Researcher: The surface this minibinder covers on a DUF447 family protein from Halarchaeum spans helices, strands and loops, mixing nonpolar patches with several arginines.

Target sequence: MTEWPVSLRGVTESVVATEGPNDRWNVAALGLHAGDVVTAETWGRTRTRRNFERTGVGNVCFTRDPRFFVEAALAVCETDEPTFPEADARVRVDVTRREAAERDGTPWASWALEPTAVTVSEERVPLTNRGFAAVIEATVAASRLGVDAYDDAVLRRRLEHATAVARRCGGPAERDAIDRVHDLVERP

Starting binder: MSFSEDDIYSPDFFDPFKLFRLAERLVNEGEPDEFAKYDEDDLENMLALTGDPKVKELVQKALRR

The predicted pose of the binder on its target:
């Protein structure tokens, strides 16, 4: 039996690599929902969803590199290999669709993720860095800017707060990541 | 798609927004020829969220290539 190399609770941020039809790997953020079976959701017919449907396989990566997370979450990102020096662990999963629906005109699906292989590259003493957490929060706020359903003033206030925390509490990687968040959402 | 205020906290909403944002950036930076690098499924995803008529026009032009 293959088990997850981390203790999952609530929703854990990850980066998933999925093989596209062009022999390249799409890289995207993926929230992992804890439970008896670990699940994830896809909203829209994204590359992640299309690749799950086509292959039934994903490579879930756990990282403490905020720059890697920001690229996966906010940028359109492909690689030649599903392996990343930024990942502390990589979990090959079999992916099966649990449920699919259309929610207010948007395709939605829930996926069960079952580990089949685990590679742990780094084991680290668990620490909380408020700068890293702030990069995550900034990325969430930034991702939604310009979407009609959201109040941009609220999002910008959250982004400003998270930016200040990232710069004050983060190290160089967190400061580089927060700069990249702003670069990716800045309008000319 | 339901994007209520409660969805602002959801961890599940990165992917659909990044193609939308890319499309806006390409138009705003005067780079609409870059749409040729994206397949039909990506271009359809870009159209799903955009309300900007200029972005719609240029993405639809790329779909007809």
């Amino acid at each position: 039996m293959t088990e997850w190399p981390v203790s999952l609770r609530g929703v854990t941020e990850s980066v998933v690599a999925t093989e596209g039809p062009n022999d390249r790997w799409n890289v995207a953020a993926l929230g992992l929902h804890a439970g008896d079976v670990v699940t994830a959701e896809t909203w829209g017919r994204t590359r992640t969803r299309r690749n799950f449907e086509r292959t039934g396989v994903g490579n879930v990566c756990f990282t403490r590199d905020p720059r890697f997370f920001v690229e996966a979450a906010l940028a359109v990102c492909e690689t030649d290999e599903p392996t990343f020096p930024e990942a502390d662990a990589r979990v090959r999963v079999d992916v099966t669709r649990r449920e699919a629906a259309e929610r207010d005109g948007t395709p939605w699906a829930s996926w069960a993720l079952e580990p089949t292989a685990v590679t742990v590259s780094e084991e680290r003493v668990p620490l909380t860095n408020r700068g890293f957490a702030a990069v995550i929060e900034a990325t969430v706020a930034a991702s939604r800017l310009g979407v009609d359903a959201y109040d941009d003033a609220v999002l910008r206030r959250r982004l400003e707060h998270a930016t200040a925390v990232a710069r004050r509490c983060g190290g160089p990687a967190e400061r580089d990541a927060i700069d990249r968040v702003h670069d990716l959402v800045e309008r000319p | 798609m339901s994007f209520s205020e409660d969805d602002i906290y959801s961890p599940d909403f990165f992917d659909p927004f990044k193609l939308f944002r890319l499309a806006e950036r390409l138009v705003n930076e005067g780079e609409p020829d870059e749409f040729a690098k994206y397949d039909e499924d990506d271009l359809e995803n870009m159209l799903a969220l955009t309300g900007d008529p200029k972005v719609k026009e240029l993405v639809q032009k790329a779909l007809r290539r």

Modeller: Every structure and outcome here is computed, and none has been checked by experiment.

Researcher: The first mutant is E29I+D42E. Binder Glu29, in helix 2, grazes target Pro188, while Asp42, in helix 4, forms salt bridges with target Arg47 and Arg50. Is the prediction better, worse or a tie?

Modeller: Worse, so the starting design is the current lead. Ile29 has no lasting contact. Glu42 keeps both bridges, but binder Asp41 loses target Arg50, perhaps disturbed by its longer neighbour.

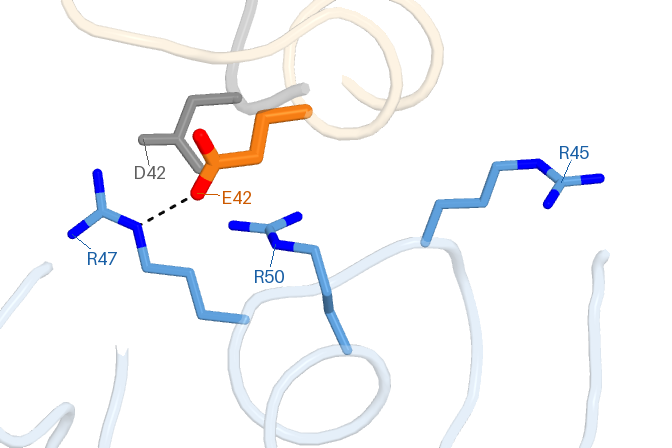
D42E is shown by target Arg45, Arg47 and Arg50, with the old side chain gray, the new one orange and target residues blue. Each close-up shows one of several predicted models, with close polar atoms joined by dashes; the discussion ignores those that don't recur across predictions.

Researcher: Binder Pro16, in helix 2, rests on target Trp43 and Thr46, and loop residue Glu31 has no stable contact. Is P16I+E31R expected to enhance or reduce affinity?

Modeller: It is expected to enhance it, and becomes the current lead. Ile16 lies against target Trp43 and Gly44, and binder Ile8, Asp15 and Arg25 gain hydrogen bonds. Arg31 stays unengaged, so isoleucine's fit is the likelier cause, though neither swap is tested alone.

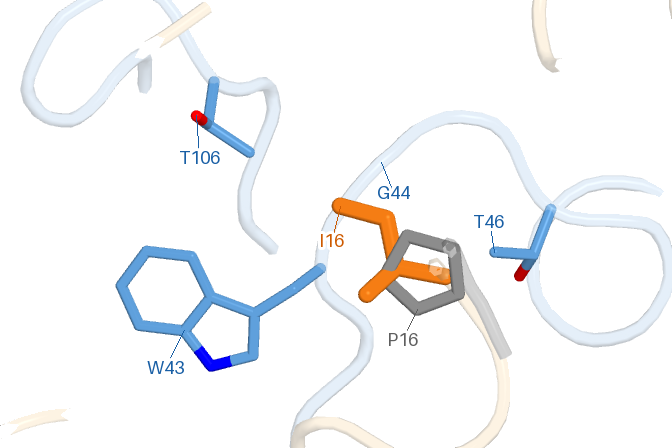
P16I is shown by target Trp43, Gly44 and Thr46.

Researcher: Binder Met1 touches target Thr106, and Tyr9, in helix 1, hydrogen-bonds to target Arg158. Does M1Q+Y9E weaken binding?

Modeller: No, predicted binding looks unaffected, and the lead stays. Gln1 only brushes target Asp148. Glu9 bridges to target Arg158 but sits near target Glu137, so attraction and repulsion may cancel.

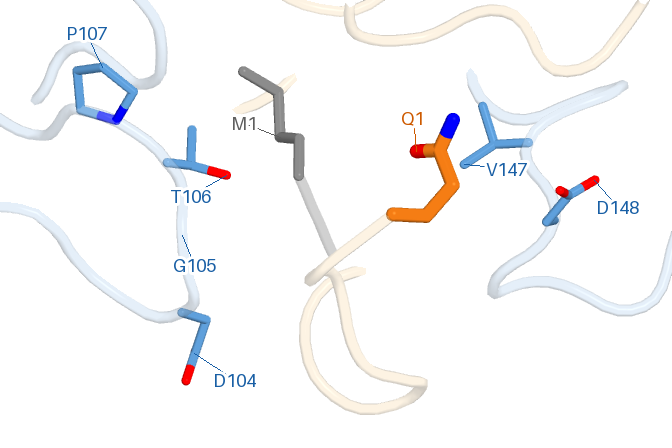
M1Q is shown by target Thr106 and Asp148.

Researcher: Binder loop residue Asp12 hydrogen-bonds to target His33 beside the like-charged Glu41. Binder Asp15, in helix 2, bonds to target Thr46 and Thr48. What does D12S+D15E do to affinity?

Modeller: It leaves predicted affinity about the same, so neither swap is kept. Glu15 also reaches target Asn26 and Ala28, while Ser12 sheds both the bond and the repulsion, plausibly an even trade.

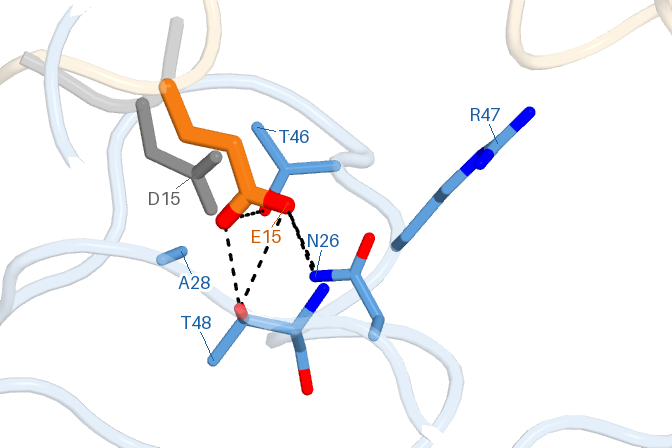
D15E is shown by target Asn26, Ala28, Thr46 and Thr48.

Researcher: In the binder's opening loop, Ser2 shares a backbone hydrogen bond with target Asp104, and Ser4 skims target Tyr150. Sort S2Y+S4R: stronger, weaker or no change.

Modeller: No real change is predicted, and the lead stands. The Tyr2 backbone bonds to target Thr106, and Arg4 still only skims. Neither side chain seems to contribute much.

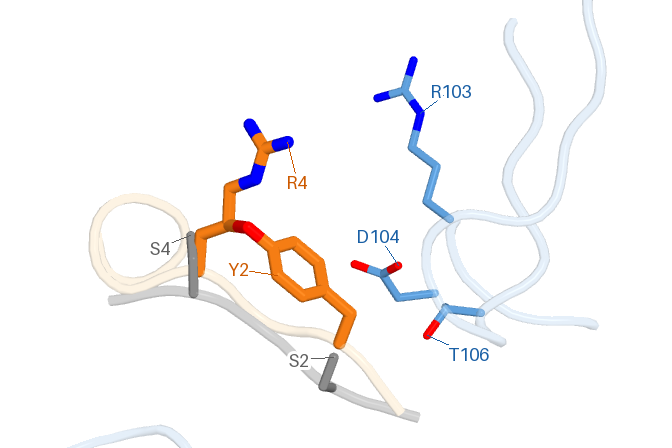
S2Y+S4R is shown by target Arg103, Asp104 and Thr106.

Researcher: Binder Lys18, in helix 2, hydrogen-bonds to the backbone of target Val27, Ala72 and Ala75. Binder Asn45, in helix 4, grazes target Arg45 and Thr46. Tag K18F+N45D as better, worse or a tie.

Modeller: Far worse in the prediction, so it is dropped. Asp45 bonds to the backbone of target Arg45. Phe18 still lies on target Leu74, Ala75 and Val76, but its ring cannot donate hydrogen bonds to carbonyls as lysine does, which probably explains the loss.

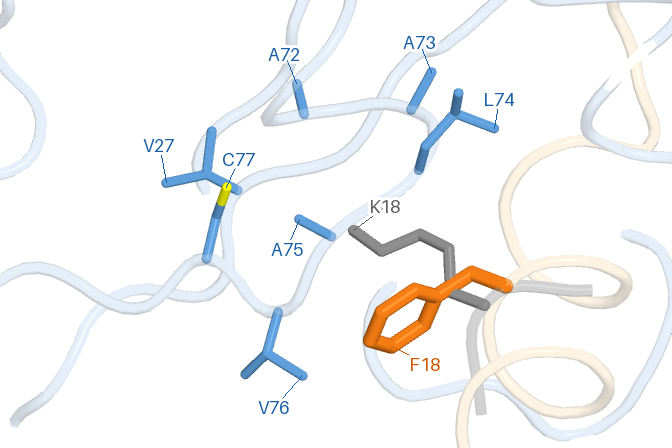
K18F is shown by target Val27, Ala72 and Ala75.

Researcher: Y9L+N45D pairs that same Asn45 swap with replacing binder Tyr9, which leans on and bonds to target Arg158. Should we expect enhanced or reduced affinity?

Modeller: Enhanced, by prediction, and both swaps join the current lead. Leu9 hardly reaches target Arg158, while Asp45 takes over binder Asp41's salt bridge to target Arg50. The acid may be better placed there, but Y9L could also contribute. This further implicates K18F in the previous mutant.

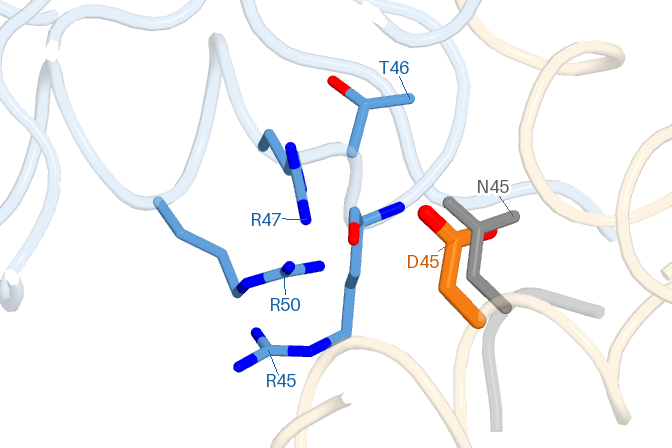
N45D is shown by target Arg45, Arg47 and Arg50.

Researcher: Binder loop residue Phe13 rests on target Trp43, and Arg21, in helix 2, hydrogen-bonds to the backbone of target Ala142, Ser143 and Leu145. Does F13H+R21F weaken binding?

Modeller: Yes, it is predicted to, so the lead holds. His13 keeps the tryptophan contact, but Phe21 loses those bonds. Arginine probably suits the exposed carbonyls where that target helix ends.

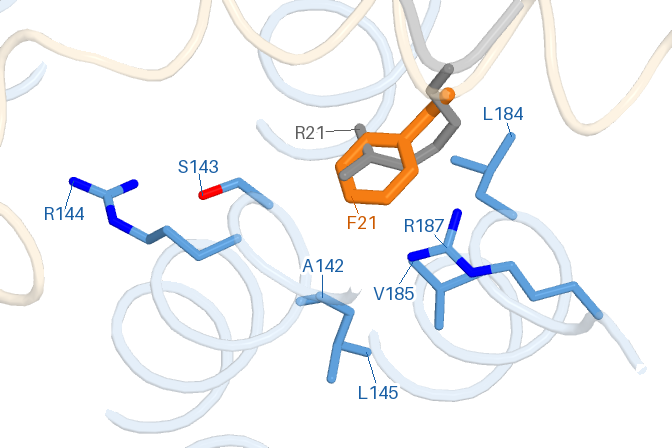
R21F is shown by target Ala142, Ser143 and Leu145.

Researcher: Binder Ser4 skims target Tyr150, and Phe17, in helix 2, nestles among target Ser143, Arg144, Val147 and Tyr150. What does S4P+F17K do to affinity?

Modeller: It sharply reduces predicted affinity and is discarded. The binder shifts, Pro4 has no stable contact, and Lys17 merely brushes target Ser143 and Leu145. A positive charge likely fits poorly in a largely nonpolar site beside an arginine.

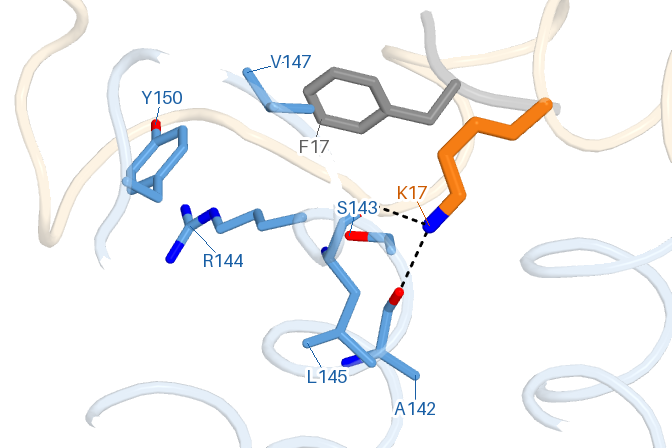
F17K is shown by target Ser143, Arg144, Val147 and Tyr150.

Researcher: Binder Phe14, in helix 2, sits among target Ala29, Phe69, Ala73, Thr139, Val140 and Ser143. Binder Leu49, in helix 4, is off the interface. Does F14R+L49A count as stronger, weaker or unchanged?

Modeller: Much weaker, as modelled, and it is not kept. Arg14 bridges to target Glu13 but leaves target Ala29, Phe69 and Ala73. A salt bridge apparently cannot repay the lost hydrophobic packing, though Ala49 might also loosen the binder's fold.

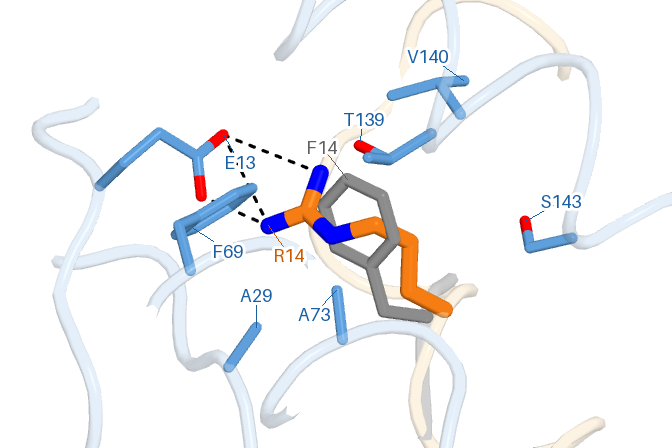
F14R is shown by target Glu13, Ala29, Phe69 and Ala73.

Researcher: F17M+D42S replaces the binder's ring beside target Val147 and Tyr150, and its acid bridging target Arg47 and Arg50. Better, worse or a tie?

Modeller: Predicted worse, leaving the lead in place. The binder repositions, Met17 touches target Gly146 instead, and Ser42 loses both bridges. Either loss could account for it.

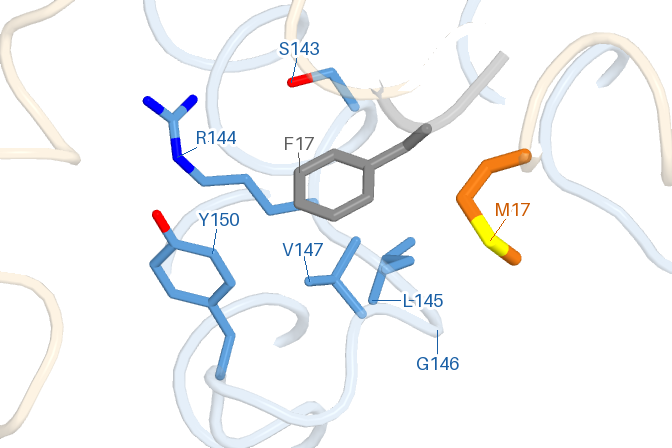
F17M is shown by target Gly146, Val147 and Tyr150.

Researcher: In binder helix 2, Phe20 covers target Gly146 and Val147, while Glu29 has no lasting contact. Is F20I+E29A expected to enhance or reduce affinity?

Modeller: It is expected to do neither, and the lead stays. Neither new residue engages the target, which suggests that the Phe20 contact is dispensable.

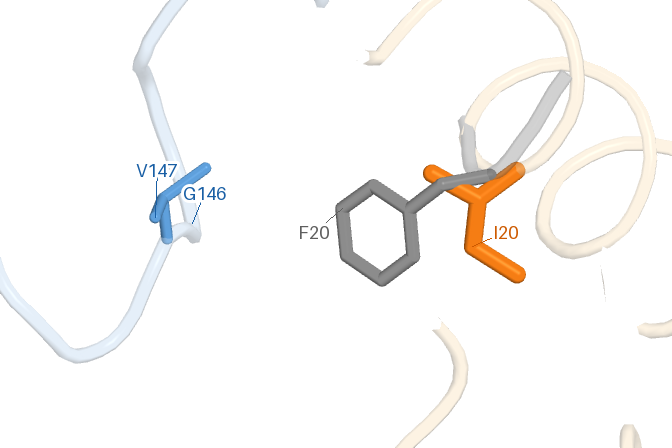
F20I is shown by target Gly146 and Val147.

Researcher: In the same helix, Leu19 rests on target Val76, and Arg25 bonds to the backbone of target Leu184. Does L19S+R25T weaken binding?

Modeller: Yes, greatly in the prediction, so it is dropped. Ser19 loses contact, and the binder moves, with Thr25 now meeting target Val76. The original pair may hold the helix in position, but their shares cannot be separated.

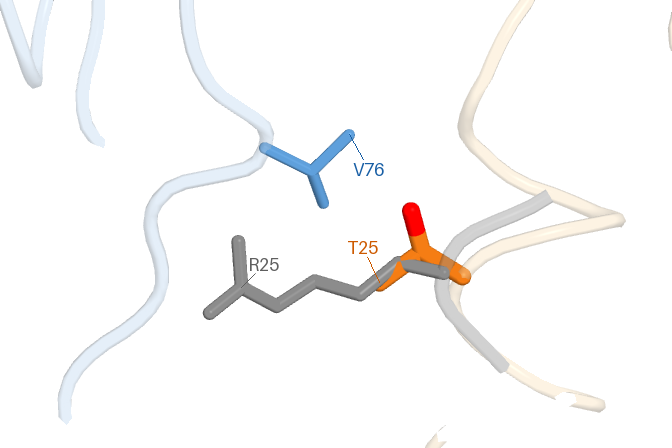
R25T is shown by target Val76, with the old binder overlaid on the new pose.

Researcher: Binder Phe13 lies on target Trp43, and Phe17 in the site around target Val147 and Tyr150. What does F13D+F17I do to affinity?

Modeller: It reduces computed affinity, and the lead stands. Asp13 scarcely meets the tryptophan, and Ile17 retains only target Ser143 and Val147. Both probably cover less nonpolar surface than the rings do.

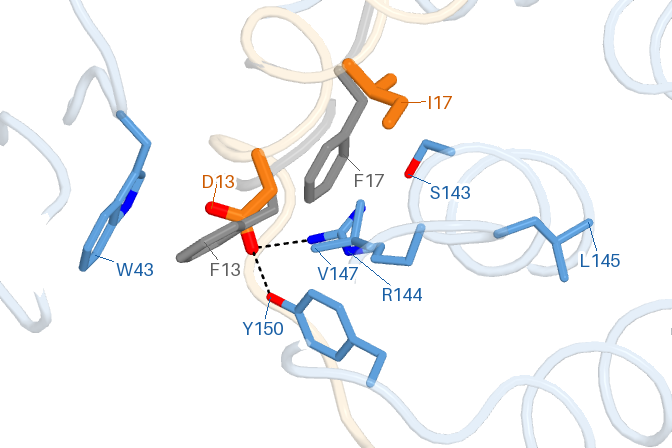
F13D+F17I is shown by target Trp43, Ser143, Val147 and Tyr150.

Researcher: Binder Ile16 contacts target Trp43 and Gly44, and Asp41, in helix 4, leans on target Arg50. Sort I16H+D41Y: stronger, weaker or no change.

Modeller: Predicted weaker, so it is set aside. Both positions keep their partners, and His16 adds a bond to the backbone of target Trp43. However, binder Asp45 loses its salt bridge and binder Arg21 a hydrogen bond, which may outweigh that gain.

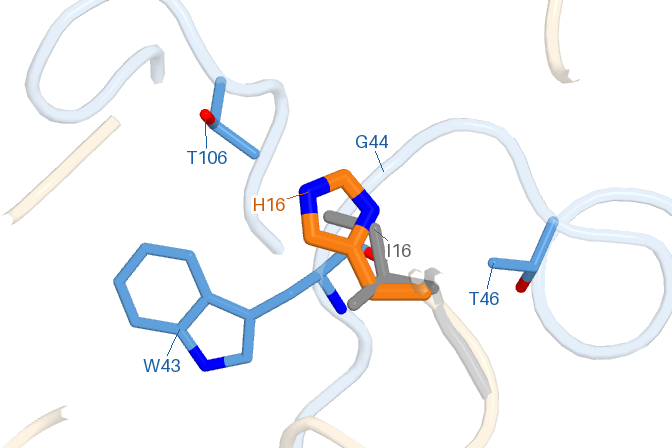
I16H is shown by target Trp43 and Gly44.

Researcher: Binder Asp7, in helix 1, hydrogen-bonds to target Tyr150 and, through its backbone, to target Arg144. Binder Asp41 leans on target Arg50. Which tag fits D7I+D41Y: better, worse or tie?

Modeller: Far worse, as predicted from the structure, and the lead holds. Tyr41 touches target Arg45 and Arg50, but Ile7 disengages and the binder shifts. Asp7 may anchor helix 1, although D41Y appears in the previous mutant too and could share the blame.

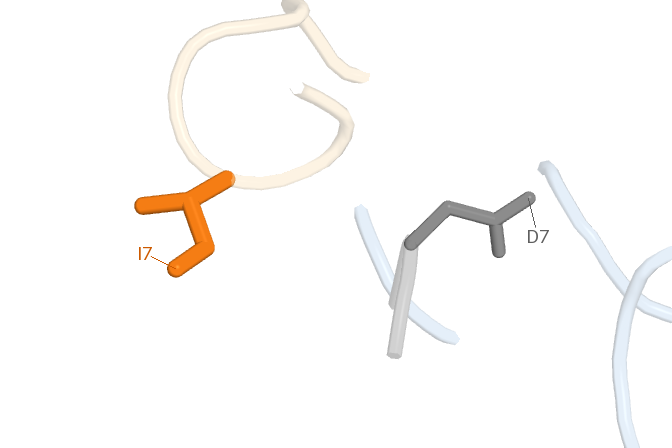
D7I is shown with the old binder overlaid on the new pose and no target residue near enough to draw.

Researcher: Binder Asp12 bonds to target His33, and Phe17 contacts target Ser143, Arg144, Val147 and Tyr150. Is D12P+F17M expected to enhance or reduce affinity?

Modeller: It is expected to reduce it, and is not kept. Pro12 trades that bond for contact with target Trp43, and Met17 holds only target Val147. A flexible chain again seems a poor substitute for the ring.

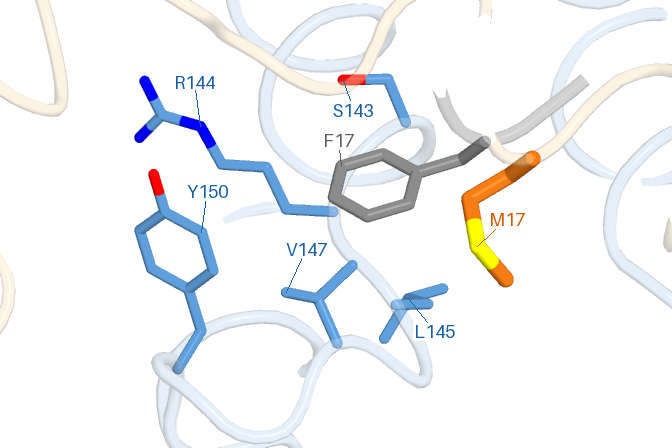
F17M is shown by target Ser143, Arg144, Val147 and Tyr150.

Researcher: Binder Glu5, in helix 1, brushes target Ala149, Tyr150 and Asp151, and Phe14 occupies the pocket by target Phe69. Does E5P+F14W weaken binding?

Modeller: Yes, predicted binding falls steeply, so the lead stays. Pro5 grazes target Tyr150. Trp14 keeps most pocket contacts and bonds to target Glu13, but binder Ile16, Leu19 and Arg25 each lose a contact. The larger ring may nudge helix 2 outward, and proline may disturb helix 1.

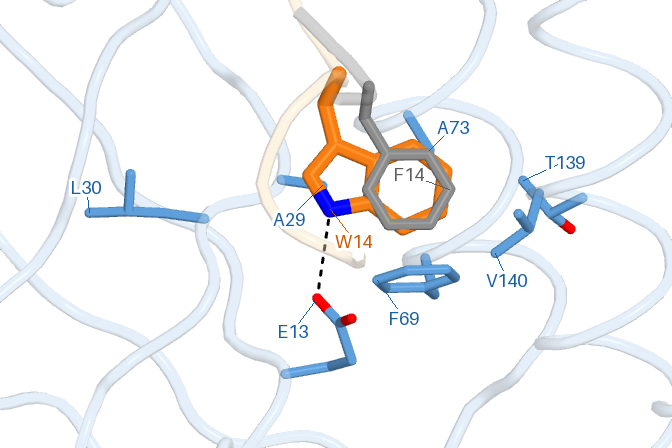
F14W is shown by target Glu13, Ala29, Phe69 and Val140.

Researcher: Which design is best overall?

Modeller: The one carrying Y9L+P16I+E31R+N45D. It is predicted to be far better than the start, with a confidently modelled interface.

Final binder: MSFSEDDILSPDFFDIFKLFRLAERLVNEGRPDEFAKYDEDDLEDMLALTGDPKVKELVQKALRR

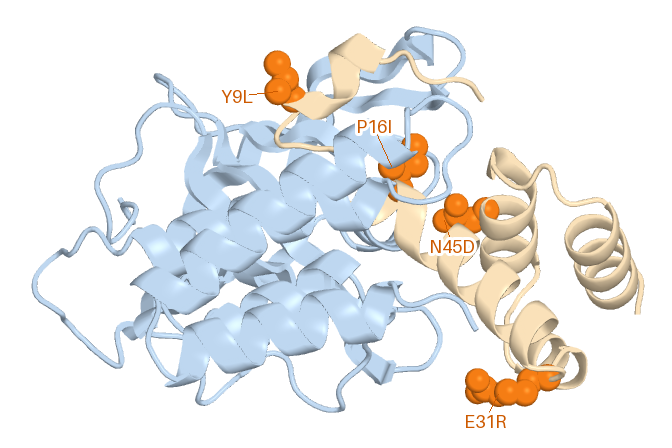
The final complex shows the target in pale blue and the binder in pale orange, with side chains that differ from the start as orange spheres.

Researcher: What does this target want from a binder?

Modeller: Because the swaps come in pairs, individual roles are inferred, but the predictions favor an interface built on binder helix 2. They prefer phenylalanine at 14 for the pocket by target Phe69, and at 17 against target Val147 and Tyr150. They favor long hydrogen-bond donors, binder Lys18, Arg21 and probably Arg25, reaching the target backbone. Nonpolar binder Phe13 and Ile16 suit target Trp43, as Leu19 suits target Val76. Around that core, they favor binder Asp7 by target Tyr150, and Asp42 and Asp45 facing target Arg47 and Arg50.

Binder positions 1, 2, 4 and 20 look tolerant. The predictions argue against charge or extra bulk at 14, lysine or aliphatic chains at 17, and phenylalanine in place of the donors at 18 and 21. They also suggest that a new polar contact is a poor bargain if it disturbs this core.